Side-chain edits in a minibinder against an HpcH/HpaI aldolase/citrate lyase domain

The starting design, an 80-residue minibinder, lay with its first strand paired to a strand of the target, an HpcH/HpaI aldolase/citrate lyase domain-containing protein from an Actinomycetes bacterium.

Target: MGVLTPITVFGLIESSTAVVALINDSQIPSRVSRLALGMADLLHDLGVQTNTPGIFQDLAMASLVLASAVNTLSPPIASPHFTLRDSEGLRVSALRARSMGFGGQLCIHPEQIPVIKECFAVNADDQSWAQKVISHWNDLDNNKKGAIVVDGELVDEAMIKRARAILKLLA

Starting design: GDEDDLENAEVIAVKIQDFKKVTNEFLDKVVKKAEKLKGENNLTIKKSDLDKDIGTFEYEKYIILLPKGKIVLIIDPDDV

In silico complex, binder last:
């Protein structure tokens, strides 16, 4: 009998009512650690008959990203790609979600997991940047830690926070 | 991973229709129920259910708040 791992709660957003609540800055319970998007049920609720990107899909995705940021949650989890055995389409949807600020994607079959993990992995350029920035920041006198220049780029405290977040994902 | 390791994914997705009704107290009860179901070995996903076409596998004992068969979750936490 081992020690039970605490259960993590995602808030699944899959209705127009829930999306509007996020837009209106409704308070998210602290027990919810991340938001996840149920696009298929949302589009059905809206009467939208397409599974291609469009204004409502983008609004819903943006709403989750903004609500997550405002509530200091981890990045949200994107809706699944509902076409099995379609690694190309899955990769396109995953990389788009990542570019919009999502931190992962639900899947409907374990065969999708390796593609999703690859698409959301911290790449070498991001890792190198984060390591370089933190190294330079840690070398500075505390009285001089307002803003610094790393490889010709101005780095302030906000960028240090971003760099730390990247390194935390790697640990 | 392994078929027997599906229990390592200790994530539930709770459908949120109305944030006023989904309180921390409500979520604590949902988590407690999920922990009880896991302890009874009732929180499992069969590998054969994963081989079905899109969105058809049953997850009846996953969480009591989700409609049966309407939500497909990331199933193996070792892969996420």
């Amino acid at each position: 009998m081992g020690v039970l791992t605490p259960i993590t709660v995602f808030g699944l957003i899959e209705s127009s009512t829930a999306v509007v609540a996020l837009i209106n800055d409704s308070q998210i319970p602290s027990r919810v650690s991340r938001l996840a998007l149920g696009m298929a049920d949302l589009l059905h609720d809206l009467g939208v008959q397409t599974n291609t990107p469009g204004i409502f899909q983008d609004l819903a995705m943006a709403s989750l990203v903004l609500a997550s940021a405002v509530n200091t949650l981890s990045p949200p989890i994107a809706s699944p790609h509902f076409t099995l055995r379609d690694s190309e389409g899955l990769r396109v949807s995953a990389l788009r979600a990542r570019s919009m600020g999502f931190g992962g994607q639900l899947c409907i079959h374990p065969e999708q997991i390796p593609v999703i993990k690859e698409c959301f992995a911290v790449n070498a350029d991001d890792q190198s940047w984060a390591q370089k920035v933190i190294s330079h920041w840690n070398d500075l006198d505390n009285n001089k830690k307002g803003a610094i220049v790393v490889d010709g780029e101005l780095v302030d405290e906000a960028m240090i926070k971003r760099a730390r977040a990247i390194l935390k994902l790697l640990a | 991973g392994d078929e027997d390791d599906l229990e390592n994914a200790e994530v539930i997705a709770v459908k949120i229709q109305d944030f006023k009704k989904v309180t921390n107290e409500f979520l604590d009860k949902v988590v407690k129920k999920a922990e009880k179901l896991k302890g009874e070995n009732n929180l499992t996903i069969k590998k054969s259910d994963l081989d079905k076409d899109i969105g058809t596998f049953e997850y009846e004992k996953y969480i009591i708040l989700l409609p049966k068969g309407k939500i497909v979750l990331i199933i193996d936490p070792d892969d996420v």

Backbone hydrogen bonds joined binder residues 10 to 16 to target Thr8, Phe10 and Leu12. The binder's first helix ran past target Ile7 and the Pro29–Arg31 loop. All structures and changes in binding described here were computed, and none was measured. Each variant was built on, and compared with, the best design so far, called the template.

The first variant changed binder phenylalanine 19, which lay against target Ala21, Leu22, Ser26, Ile28 and Pro29, to tryptophan. Predicted binding stayed about the same. The larger ring exchanged Ser26 for Leu35, so this mostly nonpolar patch apparently accepted either aromatic.

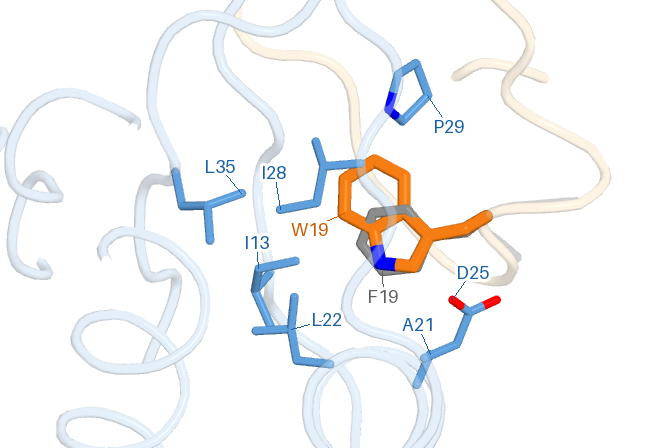
Phenylalanine 19 to tryptophan near target Leu22, Ile28 and Pro29, with the old side chain gray, the new one orange and target residues blue. In every panel, a dashed line is a polar contact in that particular model; the description keeps to bonds found in a majority of the models.

Binder glutamate 10, backbone-bonded to target Thr8, was changed to leucine. The result was expected to bind about equally well. The pose shifted, and new packing on target Ile7 may have offset the lost hydrogen bond.

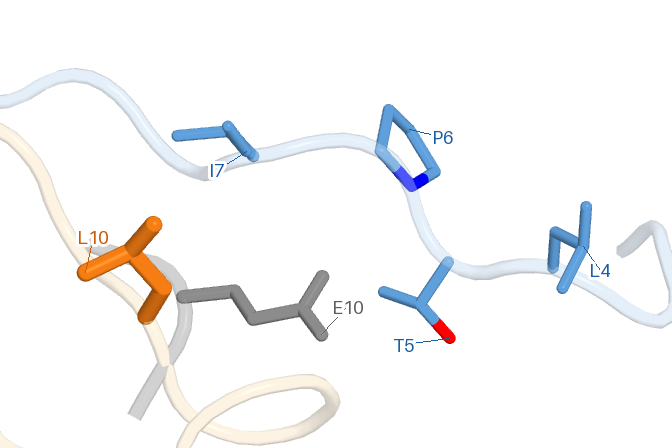
Glutamate 10 to leucine near target Thr5, Pro6 and Ile7.

Isoleucine 16 to valine was paired with leucine 27 to isoleucine. Binder Ile16 had touched target Gly11 and bonded to the Leu12 backbone, while Leu27 had rested on target Pro29 and Arg31. A weaker binder was expected. No reliable pose emerged, leaving the cause open.

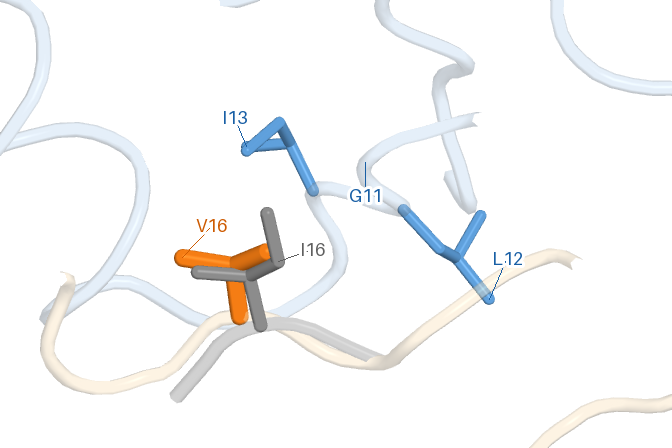
Isoleucine 16 to valine near target Gly11, Leu12 and Ile13.

Binder phenylalanine 26, a helix residue without consistent target contact, became valine. This variant was expected to be a stronger binder and became the template. Valine made no consistent contact either, so the interface offered no explanation; the effect may have arisen within the binder.

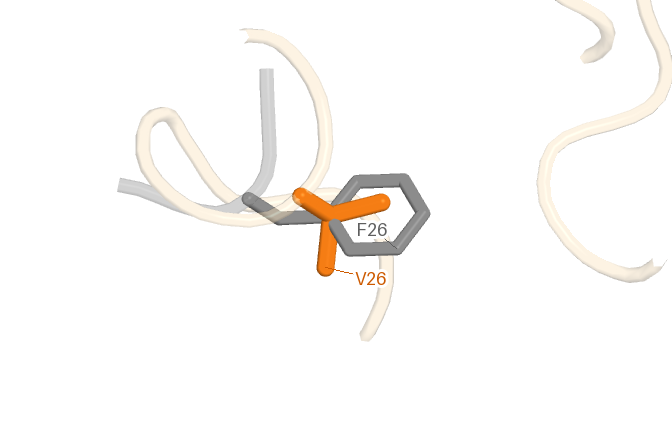
Phenylalanine 26 to valine, with no target residue close enough to draw.

Binder asparagine 24, which touched target Pro29 and hydrogen-bonded to Ser30 and the backbone of Ser30 and Arg31, was changed to phenylalanine. The prediction was for a weaker binder. The ring found no lasting contact, and the salt bridge from binder Asp28 to target Arg31 disappeared. Hydrogen bonds that phenylalanine cannot make had probably anchored the helix.

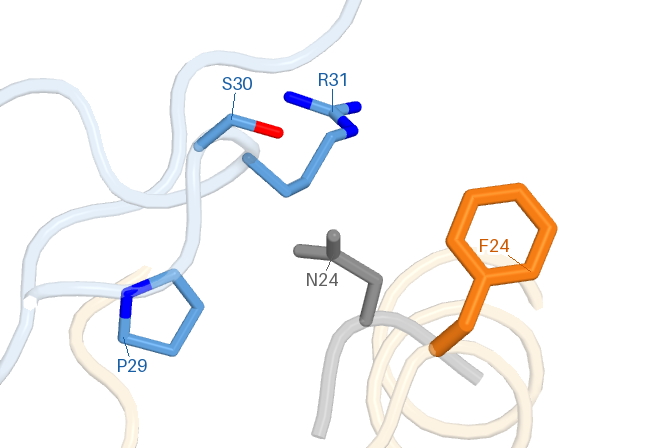
Asparagine 24 to phenylalanine near target Pro29, Ser30 and Arg31.

Isoleucine 16 to valine was then made alone, where the binder now touched target Gly11 and Ile13 and bonded to Leu12. Expected binding was essentially unchanged. Valine lost the packing but kept the backbone bond. This suggested that Ile27 had caused the earlier pair's decline, although the templates differed.

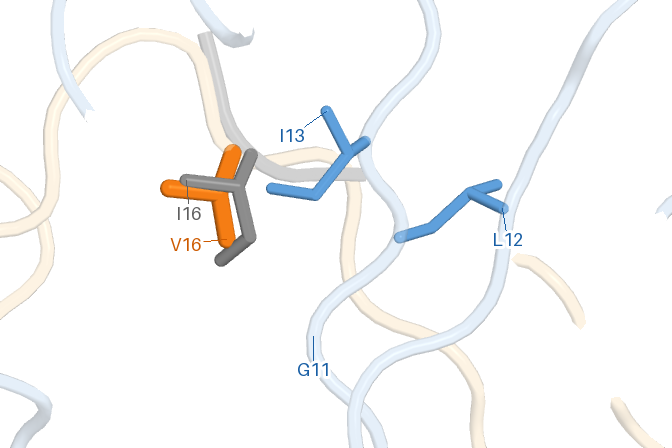
Isoleucine 16 to valine beside target Gly11, Leu12 and Ile13.

The same isoleucine 16, against target Gly11 and Ile13, was changed to leucine. This design was expected to be a weaker binder. Leucine kept the local contacts, but binder Phe19 left target Pro29. Branching at the beta carbon, shared by isoleucine and valine, may have helped position this loop.

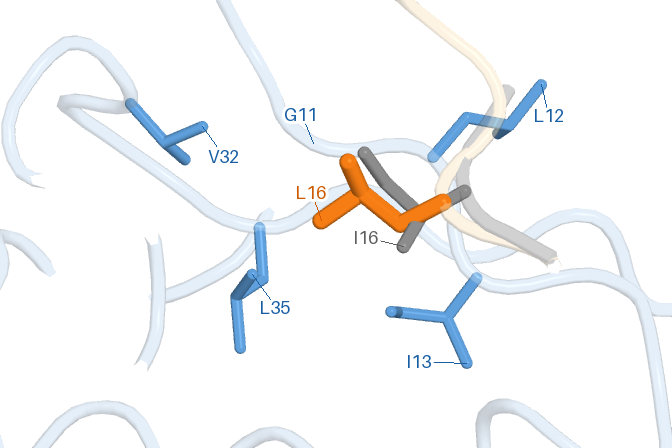
Isoleucine 16 to leucine near target Gly11, Ile13, Val32 and Leu35.

Binder valine 14, backbone-bonded to target Phe10 and Leu12, became lysine. A far weaker binder was expected, and its pose could not be confidently assigned. A long, charged side chain probably fitted poorly in the largely nonpolar space beside the paired strands.

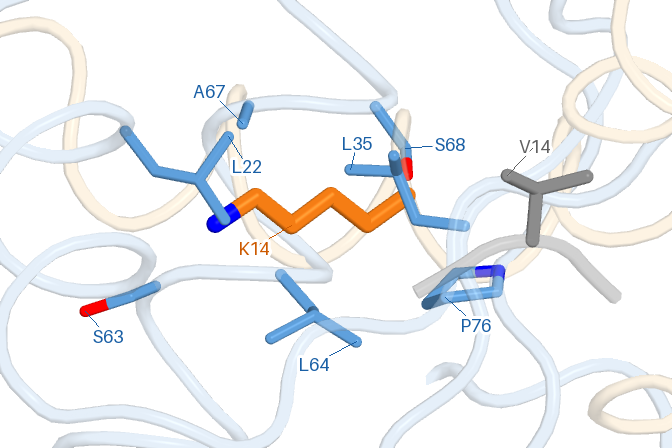
Valine 14 to lysine, laid onto the earlier pose, near target Leu22, Leu35 and Leu64.

Leucine 27 to histidine came with lysine 68 to glutamate. Binder Leu27 had covered target Pro29 and Arg31, whereas Lys68 had only grazed target Lys117 and Leu169. Together they were expected to give a weaker binder. In a shifted pose, His27 exchanged Pro29 for Val9, and Glu68 formed a salt bridge with target Arg34. Binder Asn24 lost its original hydrogen bonds, which may have outweighed these gains.

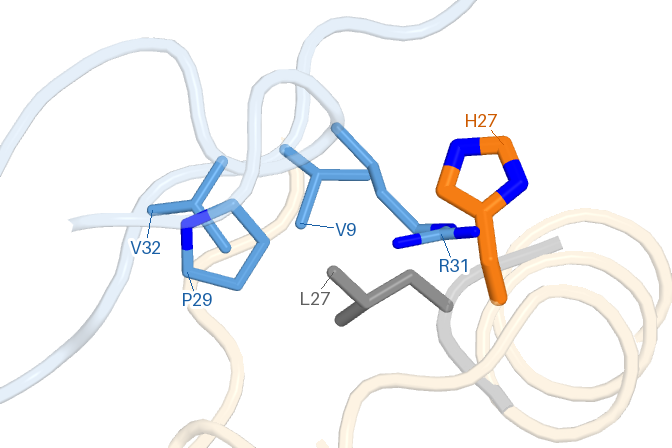
Leucine 27 to histidine near target Val9, Pro29 and Arg31.

Binder alanine 13, in slight contact with target Phe10 and Leu12, was changed to tyrosine. The expected strength of binding hardly moved. Tyrosine reached target Phe10, Ala36, Ile77 and Leu106, but losses elsewhere, including the salt bridge from binder Lys15 to target Glu14, perhaps cancelled the benefit.

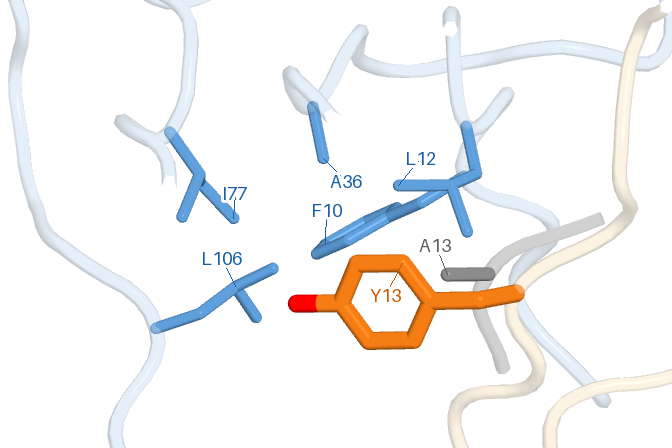
Alanine 13 to tyrosine near target Phe10, Ile77 and Leu106.

Another variant combined valine 14 to aspartate, in the binder strand bonded to target Phe10 and Leu12, with leucine 27 to methionine, over target Pro29 and Arg31. It was expected to be a much weaker binder and had no dependable pose. The echo of the lysine result pointed to charge at position 14, though methionine could have contributed.

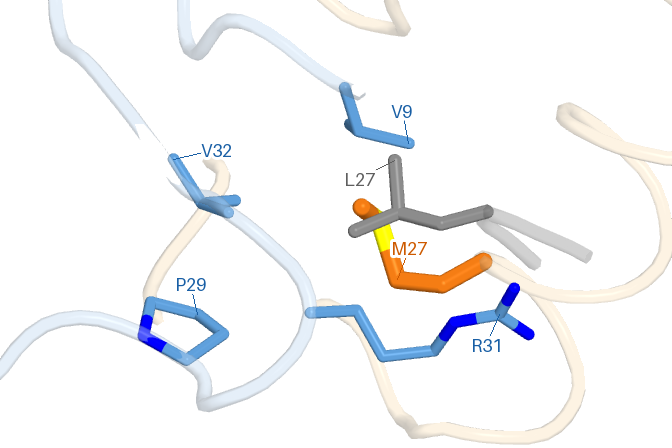
Leucine 27 to methionine near target Val9, Pro29 and Arg31.

Asparagine 24 to aspartate accompanied proline 67 to tyrosine. Binder Asn24 had hydrogen-bonded to the target's Ser30–Arg31 segment, and Pro67 had touched target Ile116. The pair was expected to make a stronger binder, and both edits entered the template. Asp24 preserved the hydrogen bonds, while Tyr67 packed on target Phe10 and Ile77 and hydrogen-bonded to Arg34. Binder Asp53 also gained a salt bridge with target Arg85. An acid near Arg31 and a ring on a nonpolar patch were both plausible contributors, but neither was tested alone.

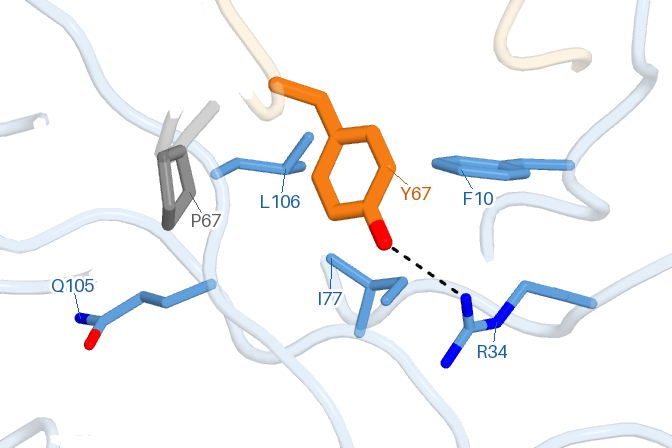
Proline 67 to tyrosine near target Phe10, Arg34 and Ile77, with the old binder laid onto the new pose.

Binder glutamate 35, against target Ile7, became lysine, while aspartate 53, paired with target Arg85, became glutamate. No appreciable change in binding was predicted. Lys35 still touched Ile7, presumably through its hydrocarbon stem. Glu53 gave up the salt bridge, which therefore seemed dispensable in this combination.

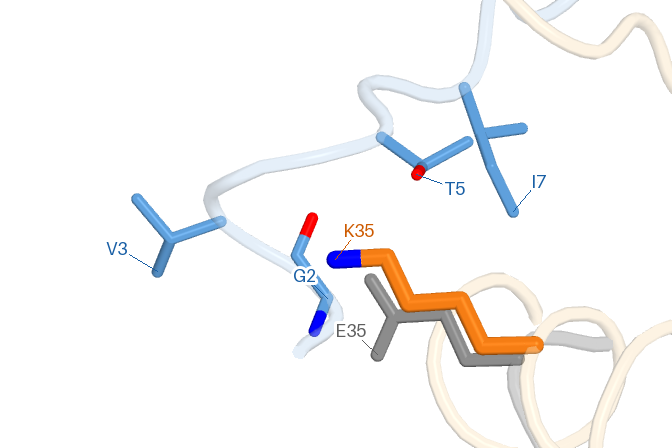
Glutamate 35 to lysine near target Val3, Thr5 and Ile7.

Alanine 13 to isoleucine was made with alanine 34 to arginine. These binder alanines had brushed target Phe10 and Leu12, and target Ile7, respectively. The variant was expected to be a far weaker binder. Both new side chains packed on those same partners, but the pose shifted and binder Gln17, Phe19 and Asp53 lost contacts. Crowding was possible, though bulk at position 13 had been tolerated as tyrosine and neither edit was isolated.

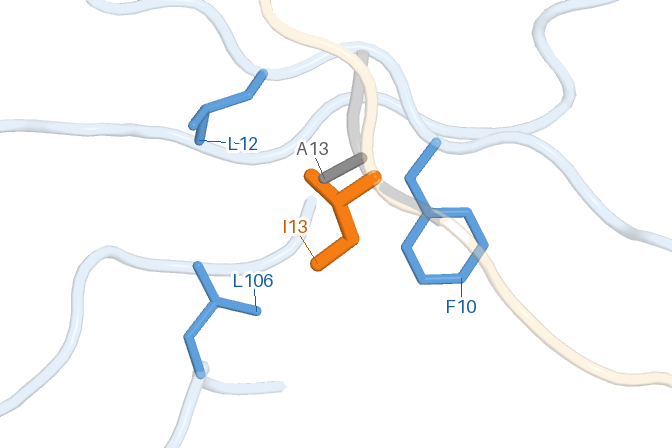
Alanine 13 to isoleucine near target Phe10, Leu12 and Leu106.

Binder glutamate 35, resting on target Ile7, was next changed to phenylalanine. Modelled binding remained comparable. The ring touched Ile7 just as glutamate and lysine had, suggesting little chemical preference here.

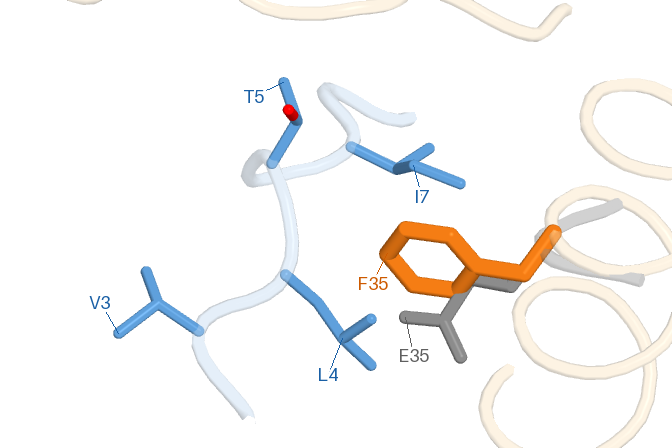
Glutamate 35 to phenylalanine near target Val3, Leu4 and Ile7.

Binder leucine 50, which touched target Pro110 and made a backbone hydrogen bond to His109, became phenylalanine. A stronger binder was expected, and the edit was carried into the template. Phe50 lost that bond but packed on both residues, whose rings probably suited an aromatic face. Binder Lys47 also reached Pro110, and the Lys52 backbone bonded to target Arg85.

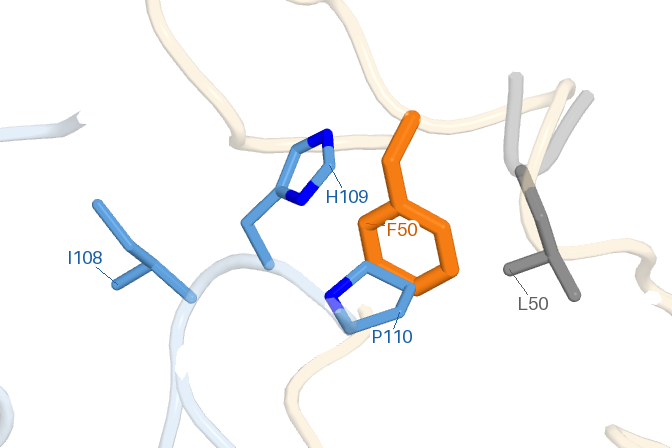
Leucine 50 to phenylalanine near target His109 and Pro110, with the old binder laid onto the new pose.

Binder isoleucine 12, packed on target Ile7 and Val9 and backbone-bonded to Thr8 and Phe10, was changed to phenylalanine. The prediction was for a much weaker binder. The backbone bonds survived, but the Val9 contact was lost and binder Lys68 came close to the like-charged target Arg34. The rigid ring likely fitted less well than a compact, branched side chain.

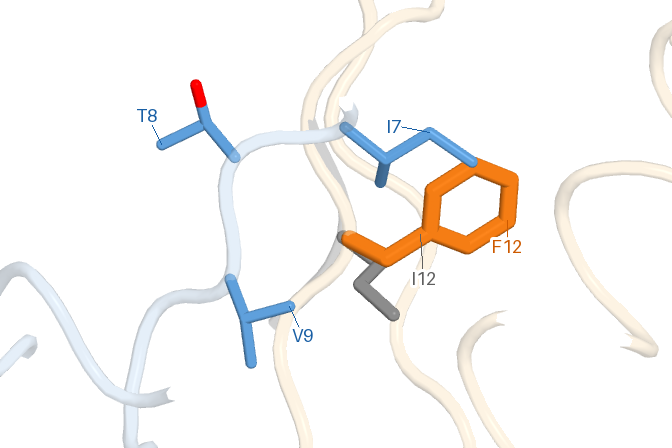
Isoleucine 12 to phenylalanine near target Ile7, Thr8 and Val9.

Binder leucine 27, on target Pro29 and Arg31, became glutamine, and phenylalanine 50, on target His109 and Pro110, became glycine. This combination was expected to be a far weaker binder. Gln27 retained only Arg31, Gly50 held no lasting contact, and binder Asp24 lost part of its hold on the target loop. Loss of nonpolar packing at either site, or both, was the likely cause.

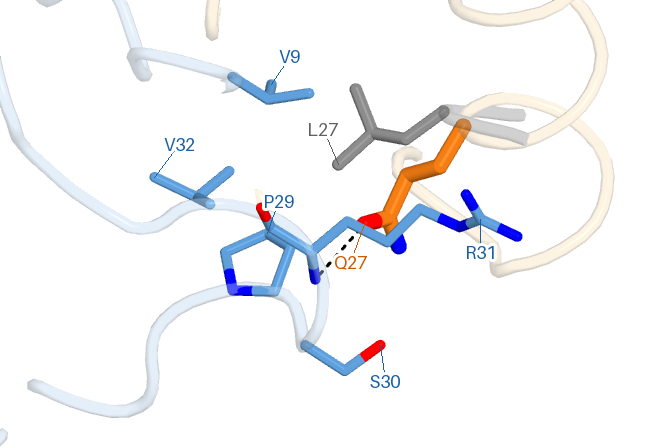
Leucine 27 to glutamine near target Val9, Pro29 and Arg31.

The best design carried aspartate 24, valine 26, phenylalanine 50 and tyrosine 67. It had a confidently modelled interface and was expected to be a far stronger binder than the start.

Final design: GDEDDLENAEVIAVKIQDFKKVTDEVLDKVVKKAEKLKGENNLTIKKSDFDKDIGTFEYEKYIILLYKGKIVLIIDPDDV

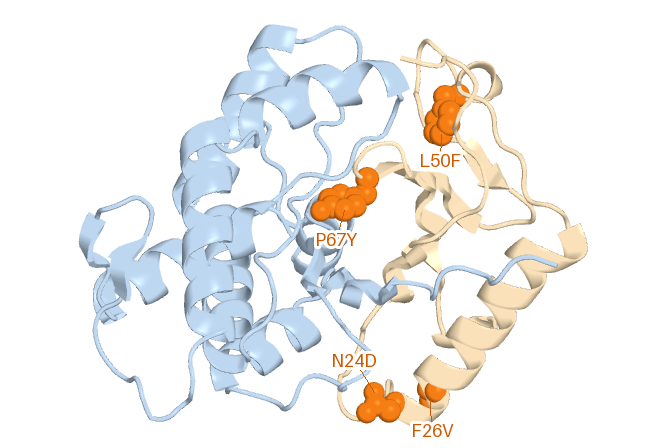
The final complex, with the target pale blue, the binder pale orange and side chains differing from the start as orange spheres.

Overall, the predictions favored a binder strand paired with target Thr8 to Leu12, carrying compact, beta-branched, nonpolar residues at binder positions 12, 14 and 16 and an aromatic at 19. Against the target's Pro29–Arg31 loop, they favored a small hydrogen-bonding residue at 24 and leucine at 27, although 27 was only ever edited alongside another position. They also favored phenylalanine at 50 against target His109 and Pro110, valine over phenylalanine at 26, and tyrosine at 67 in combination with Asp24. Binder positions 10 and 35 appeared permissive. The changes to avoid were charge at 14, phenylalanine at 12 or 24, leucine at 16, and isoleucine at 13 together with arginine at 34.